Substitutions in a minibinder for an Rrf2 family regulator

How can a small helical protein cover a greasy surface bordered by charges while also holding an extended chain end? That is the problem posed by this site on an Rrf2 family transcriptional regulator from Nitrospirota.

Target sequence, possibly a single domain: MLRLSTKGQYGVRAMFELARNFEKGPLTIREIANRQDVSVAYLEQLLNKLRKSKLIRSQKGPGGGYVIAKKPHEISVGMILNSLEGPVAITQCLDPSANKKGCKRVEGCVARLLWKSLGEKIESFLDTINLNDLLNEESKLSR

Starting binder: GEAADDAEEDFYVFIGRVLTYVERYVRDPKEEARVIRMLRITLYMAFFAEDSPELMREKRRLKRILRRKIREAEEAAAQ

This is the structural model for those sequences.
Amino acid sequence: MLRLSTKGQYGVRAMFELARNFEKGPLTIREIANRQDVSVAYLEQLLNKLRKSKLIRSQKGPGGGYVIAKKPHEISVGMILNSLEGPVAITQCLDPSANKKGCKRVEGCVARLLWKSLGEKIESFLDTINLNDLLNEESKLSR
Amino acid sequence: GEAADDAEEDFYVFIGRVLTYVERYVRDPKEEARVIRMLRITLYMAFFAEDSPELMREKRRLKRILRRKIREAEEAAAQ
């Protein structure tokens, strides 16, 4: 099994539903939660982060909800995961928050430089996969 | 064997391993494209295949193919 955080998985799924609804109107948080079988409370946390990262917008009033802030081809899986989880960290010493307490080897670590380069390659690859790509893959699998 | 191939693996570590394999060992652009396509499909299934036995089986199959390619290349390089 490939382990991805619950936050990352459901964040991508939420963005997918909004991309599917692109130009059809906003989705309410309850509609997104129902389509992805996730609690409204958990989804609120994800949508707030995605909104602060300017990947989605809220629309007020009757018939309001959430919409993607850019076209589906302009929003990558990399952008979504970075918004929810921060930069890719292969080891804890590459995670900026972990560097405050975690890595036993800090200055001059050649392995740290190699792991940073790998994290950047992973991020670059994930940025080649956009929401339109995911919609197209769903269509192929449904046939 | 199959049990080891079914073991849980970190999402980002798996991507890194496949990209490293392509960079180090894949010279044919057609084979590179095939491997990258398999990786993209495997990632799609990681997002959406949770409750579908058929999709979960296909995800395990693709992951197993990619891990075998990596293992065989690394073993050959260790000779």

All structures and outcomes here are computed, with a predicted interface score standing in for an assay. Each variant is compared with its parent, the best design so far. Substituted residues belong to the binder, and the partners they touch belong to the target.

Q: What does Leu19Tyr + Arg40Ile + Ile41His + Phe47Tyr do? Leu19 and Arg40 meet target Phe125, Arg40 also bonds to Thr128 and Asp133, Ile41 grazes Glu137, and Phe47 nestles against Leu4, Val12 and Val77.

A: It is predicted to impair binding greatly. The binder shifts, Ile40 loses the polar links, and Tyr47 brings a hydroxyl among nonpolar side chains. Either change could outweigh the new hydrogen bond from His41 to Glu137.

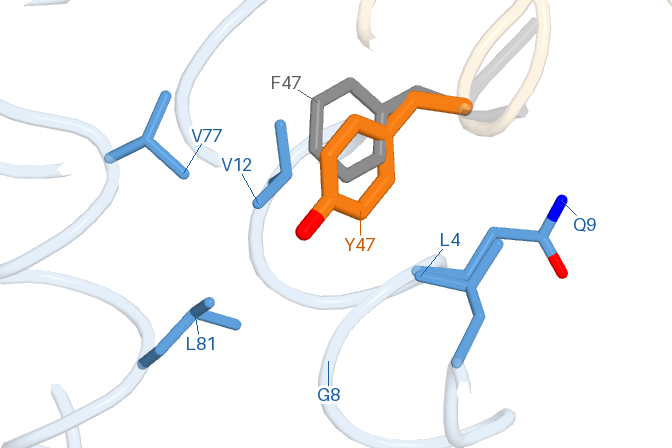
Phe47Tyr, old side chain gray and new orange, with target residues including Leu4, Val12 and Val77 in blue. Only one of the repeated predictions is pictured each time, with dashes for its possible hydrogen bonds; a bond that most other predictions lack is treated as absent in the text.

Q: How does Leu43Val fare? In binder helix 3, Leu43 only brushes target Leu2, Phe125, Leu126 and Ile129.

A: It is superior by the score and becomes the parent. Val43 settles against Ile129, and binder Asp51 gains a salt bridge to target Arg13. The shorter side chain may let the helix seat better.

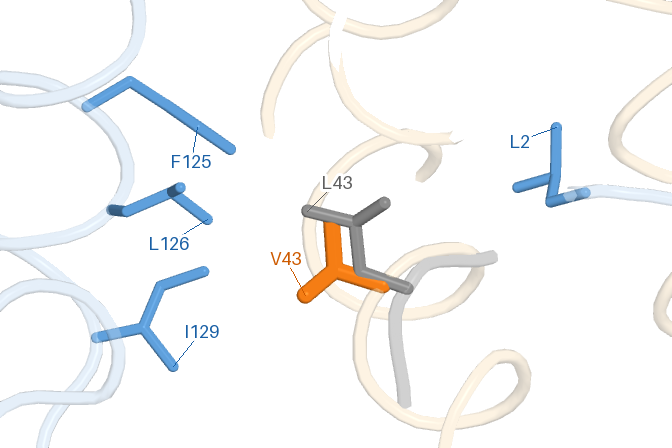
Leu43Val with target Leu2, Phe125, Leu126 and Ile129.

Q: What about Asp51Leu, which replaces that partner of target Arg13?

A: The predicted effect is neutral, so the parent stays. Leu51 finds no lasting contact, suggesting that the salt bridge contributes little.

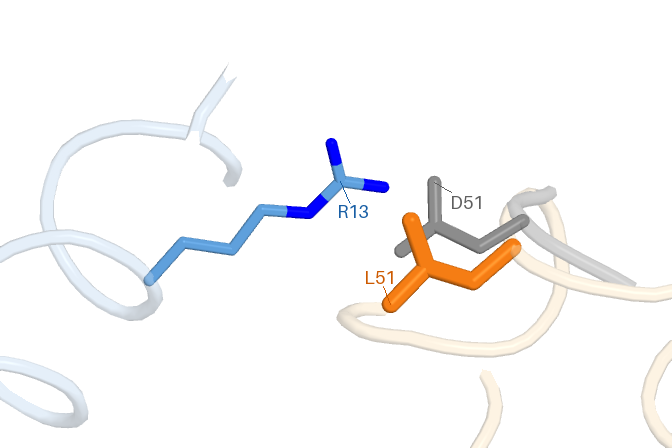
Asp51Leu with target Arg13.

Q: What happens with Thr20Val, where helix 2 skims target Leu118?

A: The score is essentially unchanged. Val20 is just as peripheral, which probably explains why trading a hydroxyl for a methyl hardly matters.

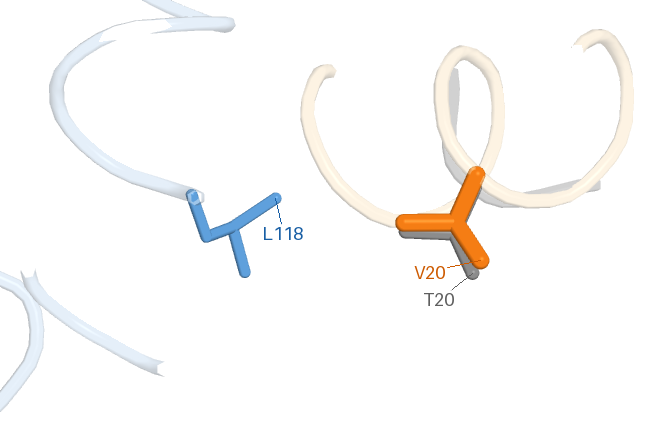
Thr20Val with target Leu118.

Q: And Tyr12Met + Leu39Lys + Arg40Leu + Thr42Trp? Tyr12 lies on a nonpolar patch and hydrogen-bonds to target Glu85, Leu39 and Arg40 contact Phe125, and Thr42 grazes Leu2.

A: This variant is far inferior by the score and cannot be placed reliably on the target. Putting charge at 39 while removing the bonds of Arg40 is a plausible cause, though neither is isolated.

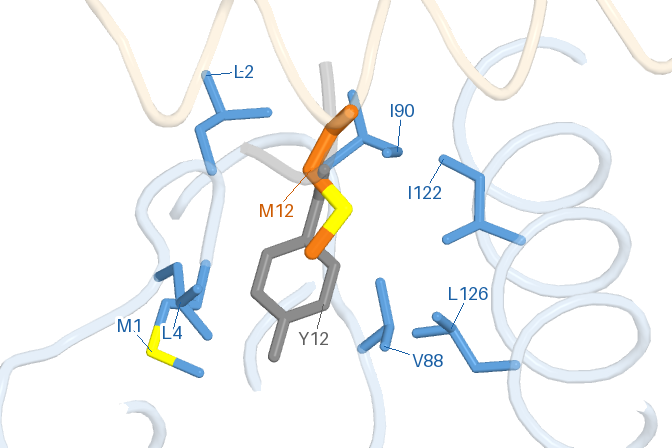
Tyr12Met with target Leu4, Val88, Ile122 and Leu126.

Q: What follows from Phe11Asp + Thr20Tyr + Arg40Asn + Phe47Asn? Both phenylalanines touch target Leu4, Thr20 skims Leu118, and Arg40 pairs with Asp133.

A: The predicted effect is strongly negative, leaving no dependable binding geometry. Small polar side chains probably cannot replace the nonpolar cover of the rings.

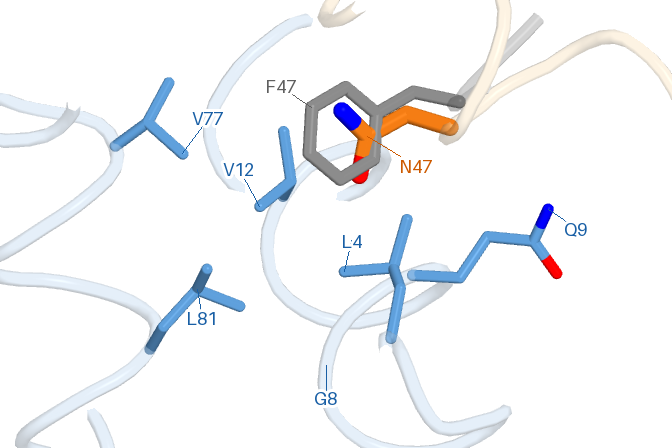
Phe47Asn with target Leu4, Val12, Val77 and Leu81.

Q: How does Glu9Met + Tyr12Ile + Leu39Trp + Ile41Tyr compare? The Glu9 backbone pairs with target Met1 and Arg3, Tyr12 bonds to Glu85, Leu39 meets Phe125, and Ile41 grazes Glu137.

A: By the score it is far inferior, and its placement is uncertain. Tryptophan might crowd Phe125, but the blame cannot be apportioned.

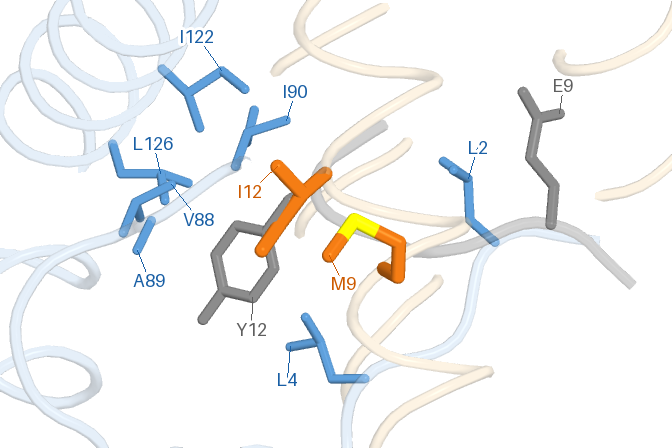
Tyr12Ile + Glu9Met with target Leu2, Leu4, Val88 and Ile122.

Q: What comes of Leu19Tyr + Tyr44Val + Met45Leu + Leu55Met? Leu19 touches target Ile122 and Phe125, while Tyr44 lies along Leu134, Glu137, Glu138 and Leu141. Met45 and, faintly, Leu55 also reach Leu141.

A: Predicted binding holds level, and the parent is retained. Tyr19 keeps Phe125, Val44 keeps Leu134 and Glu137, and Leu45 and Met55 rest on Leu141. Added packing may offset the shorter reach of valine.

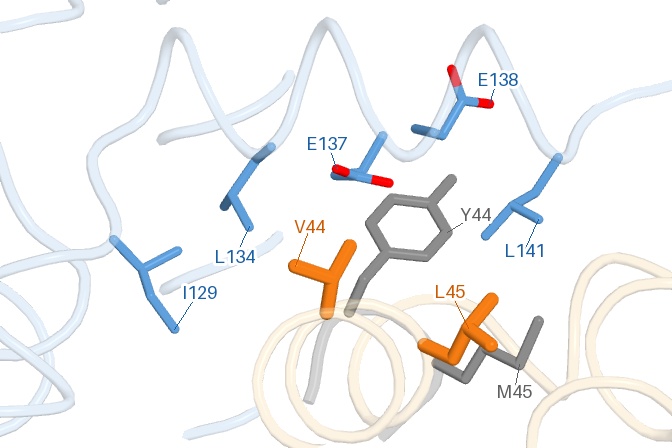
Tyr44Val + Met45Leu with target Leu134, Glu137, Glu138 and Leu141.

Q: What does Glu9Tyr + Glu23Tyr + Tyr44His + Phe47Leu do? Glu9 pairs with the target's N-terminal backbone, Glu23 forms a salt bridge with Lys121, Tyr44 spans Leu134 to Leu141, and Phe47 contacts Leu4, Val12 and Val77.

A: It is predicted to impair binding. Neither new tyrosine holds a contact, His44 reaches less far, and Leu47 touches Val12 and Leu134 but loses Leu4 and Val77. These losses probably accumulate.

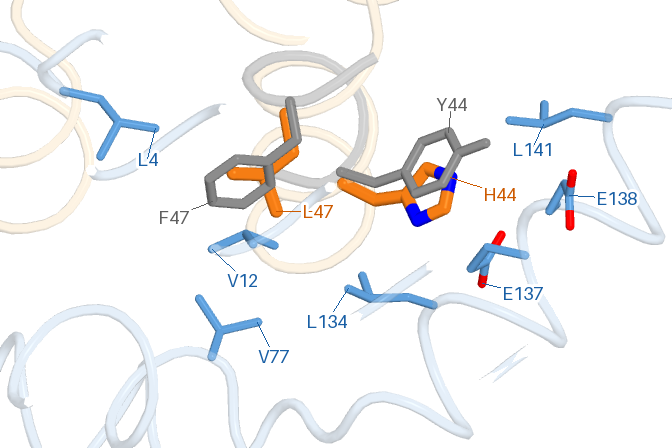
Phe47Leu + Tyr44His with target Val12, Val77, Leu134 and Glu137.

Q: What about Tyr12Ile + Phe48Asn + Leu55Tyr + Lys63Gln? Tyr12 contacts target Glu85 and its nonpolar neighbors, Phe48 leans on Arg13 and Phe16, Leu55 grazes Leu141, and Lys63 meets Leu2.

A: It roughly ties with the parent and is not kept. Ile12 retains only Ile122, Asn48 bonds through its backbone to Arg13, and Gln63 disengages. New contacts, including a salt bridge from binder Asp10 to target Arg3, may compensate.

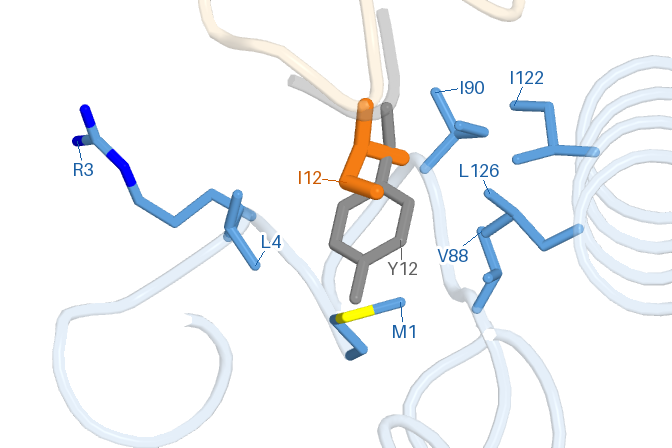
Tyr12Ile with target Leu4, Val88, Ile122 and Leu126.

Q: How does Leu39Tyr fare, where the leucine rests against target Phe125?

A: The predicted effect is large and negative. Tyr39 still touches Phe125, but binder Glu9 loses its backbone bonds to target Met1 and Arg3. The larger ring may push the binder out of register.

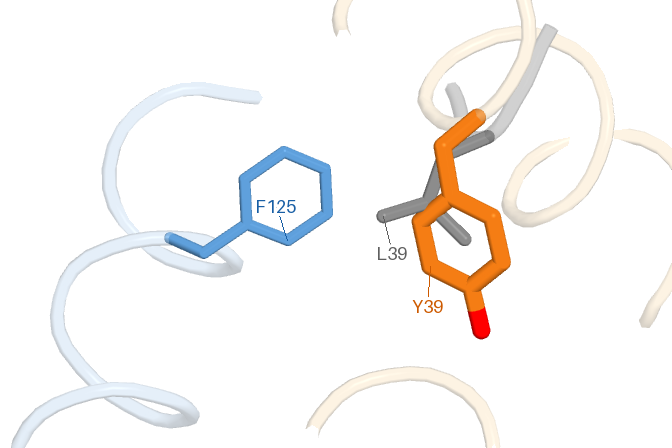
Leu39Tyr with target Phe125.

Q: And Ile15Val + Glu23Leu + Met56Leu + Lys63Val? Ile15 touches target Ile122, Phe125 and Leu126, and Glu23 pairs with Lys121. In helix 4, Met56 grazes Met1 and Lys63 meets Leu2.

A: This set is predicted to improve binding and is carried forward. Val15 gives up Leu126, which binder Val43 picks up, and Val63 covers both Met1 and Leu2. Leu23 loses the salt bridge, and Leu56 has no stable partner. Better nonpolar fit may explain the gain, but no substitution can be credited alone.

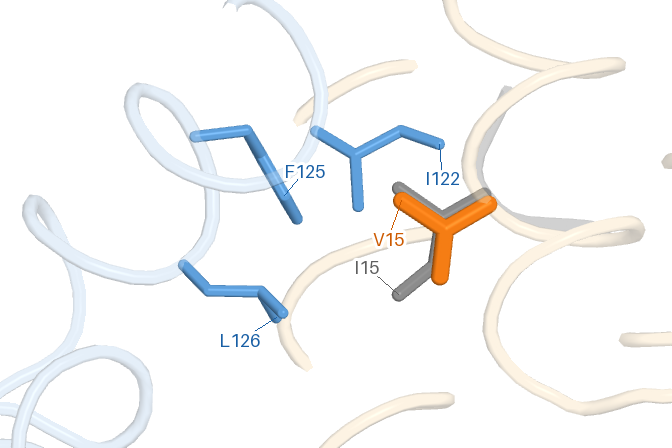
Ile15Val with target Ile122, Phe125 and Leu126.

Q: What happens with Leu39Arg, again at the contact with target Phe125?

A: It is far inferior by the score, with no trustworthy arrangement of the complex. A charged group seems a poor replacement for leucine's compact hydrocarbon here.

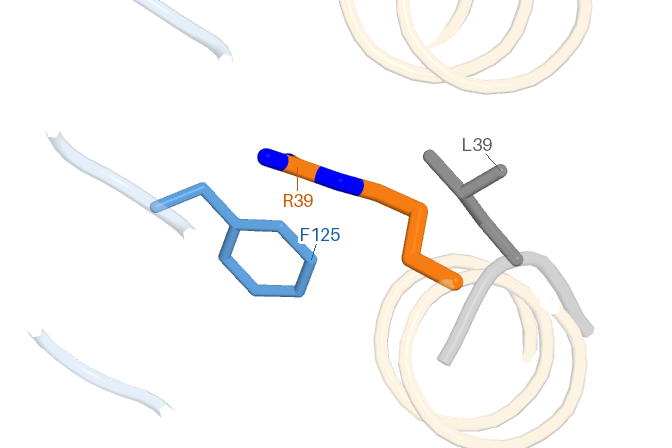
Leu39Arg with target Phe125.

Q: What does Met45Leu do alone, where methionine lies against target Leu141?

A: Predicted binding is about the same, and Met45 stays. Leu45 preserves the contact, so either nonpolar side chain appears adequate.

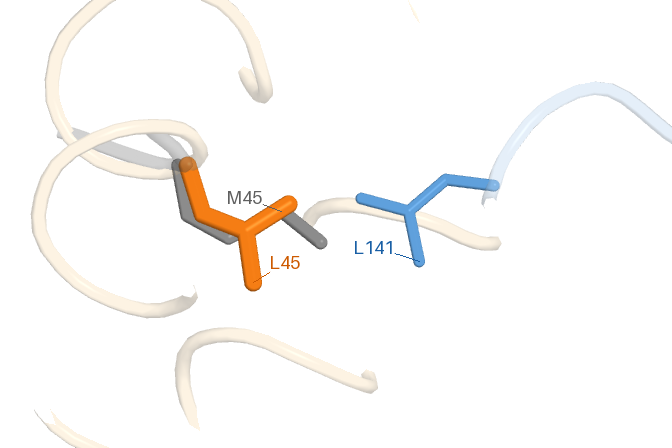
Met45Leu with target Leu141.

Q: How about Asp6His, where helix 1 brushes target Met1?

A: The score hardly moves. His6 makes equally faint contact, so this position probably carries little of the interface.

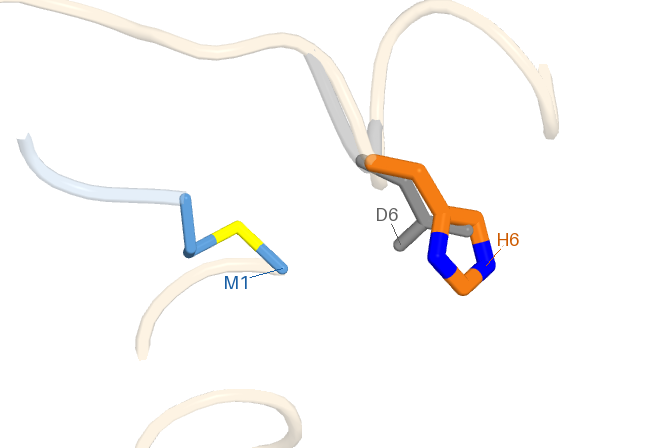
Asp6His with target Met1.

Q: What follows from Asp5Ser + Phe11Tyr + Leu39Lys + Tyr44Arg? Asp5 skims target Met1, Phe11 touches Leu4 and Leu126, Leu39 meets Phe125, and Tyr44 spans Leu134 to Leu141.

A: Binding is predicted to be severely impaired, and no clear placement emerges. Lys39 is a suspect, given the result with arginine, although the other substitutions may contribute.

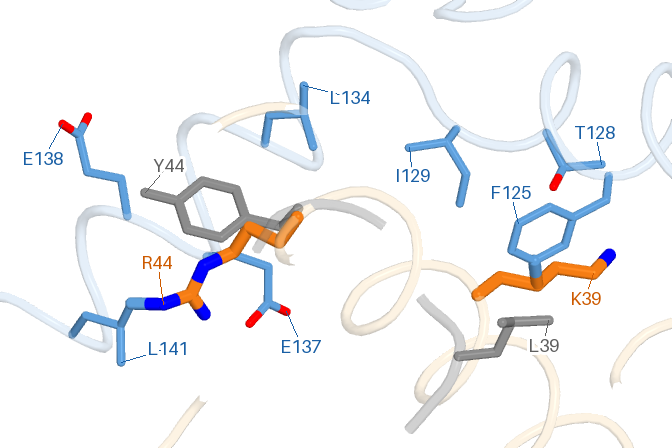
Tyr44Arg + Leu39Lys with target Phe125, Leu134, Glu137 and Leu141.

Q: How does Glu9Tyr + Tyr12Leu + Leu39Met + Phe47Leu compare? Glu9 pairs with target Met1 and Arg3, Tyr12 bonds to Glu85, Leu39 meets Phe125, and Phe47 reaches Val12, Val77 and Leu81.

A: It is inferior by the score. Tyr9 moves to Ile90, Leu12 cannot bond to Glu85, Met39 keeps Phe125, and Leu47 misses Val77 and Leu81. A rearranged loop and an underfilled pocket are possible causes.

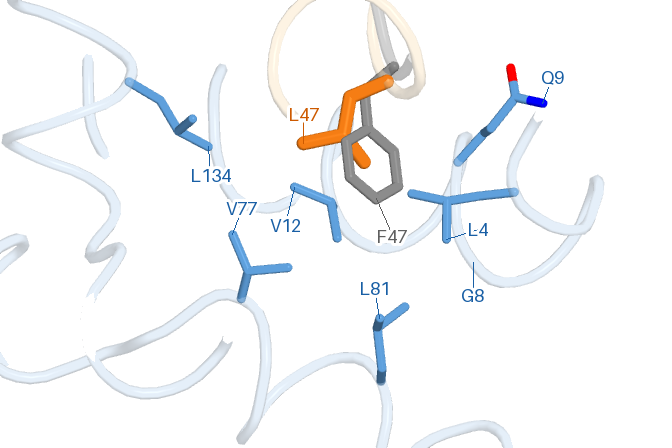
Phe47Leu with target Leu4, Val12, Val77, Leu81 and Leu134.

Q: What comes of Glu8Pro + Ile41Lys + Glu50Gly + Arg67Asn? Glu8 hydrogen-bonds to the backbone of target Met1, while the others graze Glu137, Gln9 and Met1, respectively.

A: The predicted effect is strongly negative, and there are no reliable contacts to explain it. Proline might distort the loop, and glycine might loosen helix 3.

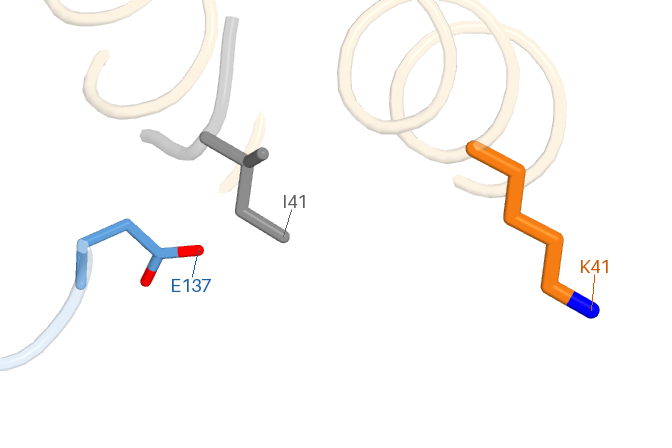
Ile41Lys with target Glu137, the variant overlaid on the parent's pose.

The best design, far superior to the start by the score, carries Ile15Val + Glu23Leu + Leu43Val + Met56Leu + Lys63Val: GEAADDAEEDFYVFVGRVLTYVLRYVRDPKEEARVIRMLRITVYMAFFAEDSPELLREKRRLVRILRRKIREAEEAAAQ

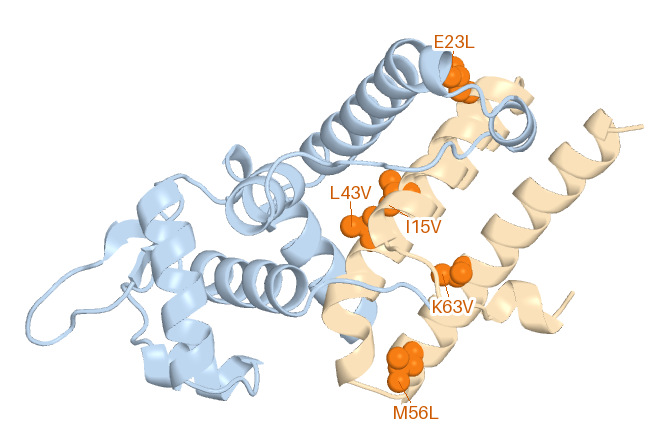
The final complex, target pale blue and binder pale orange, with side chains that differ from the start as orange spheres.

The predictions favor a binder that pairs its backbone at positions 9 and 11 with the target's N-terminus and sets compact aliphatic side chains at 15, 19, 39 and 43 against target Ile122, Phe125, Leu126 and Ile129. Single substitutions give the firmest evidence: valine is preferred to leucine at 43, and leucine to tyrosine or arginine at 39.

Combined substitutions suggest keeping binder Phe11 and Phe47 on the nonpolar surface around target Leu4, and binder Arg40 for its bonds to Thr128 and Asp133. Binder Tyr12, Tyr44 and Phe48 add coverage but can be replaced in some combinations, and salt bridges from positions 23 and 51 appear dispensable. The predictions argue against rings or positive charge at 39 and, less certainly, against smaller or more polar residues at 47 and changes that disturb the backbone pairing.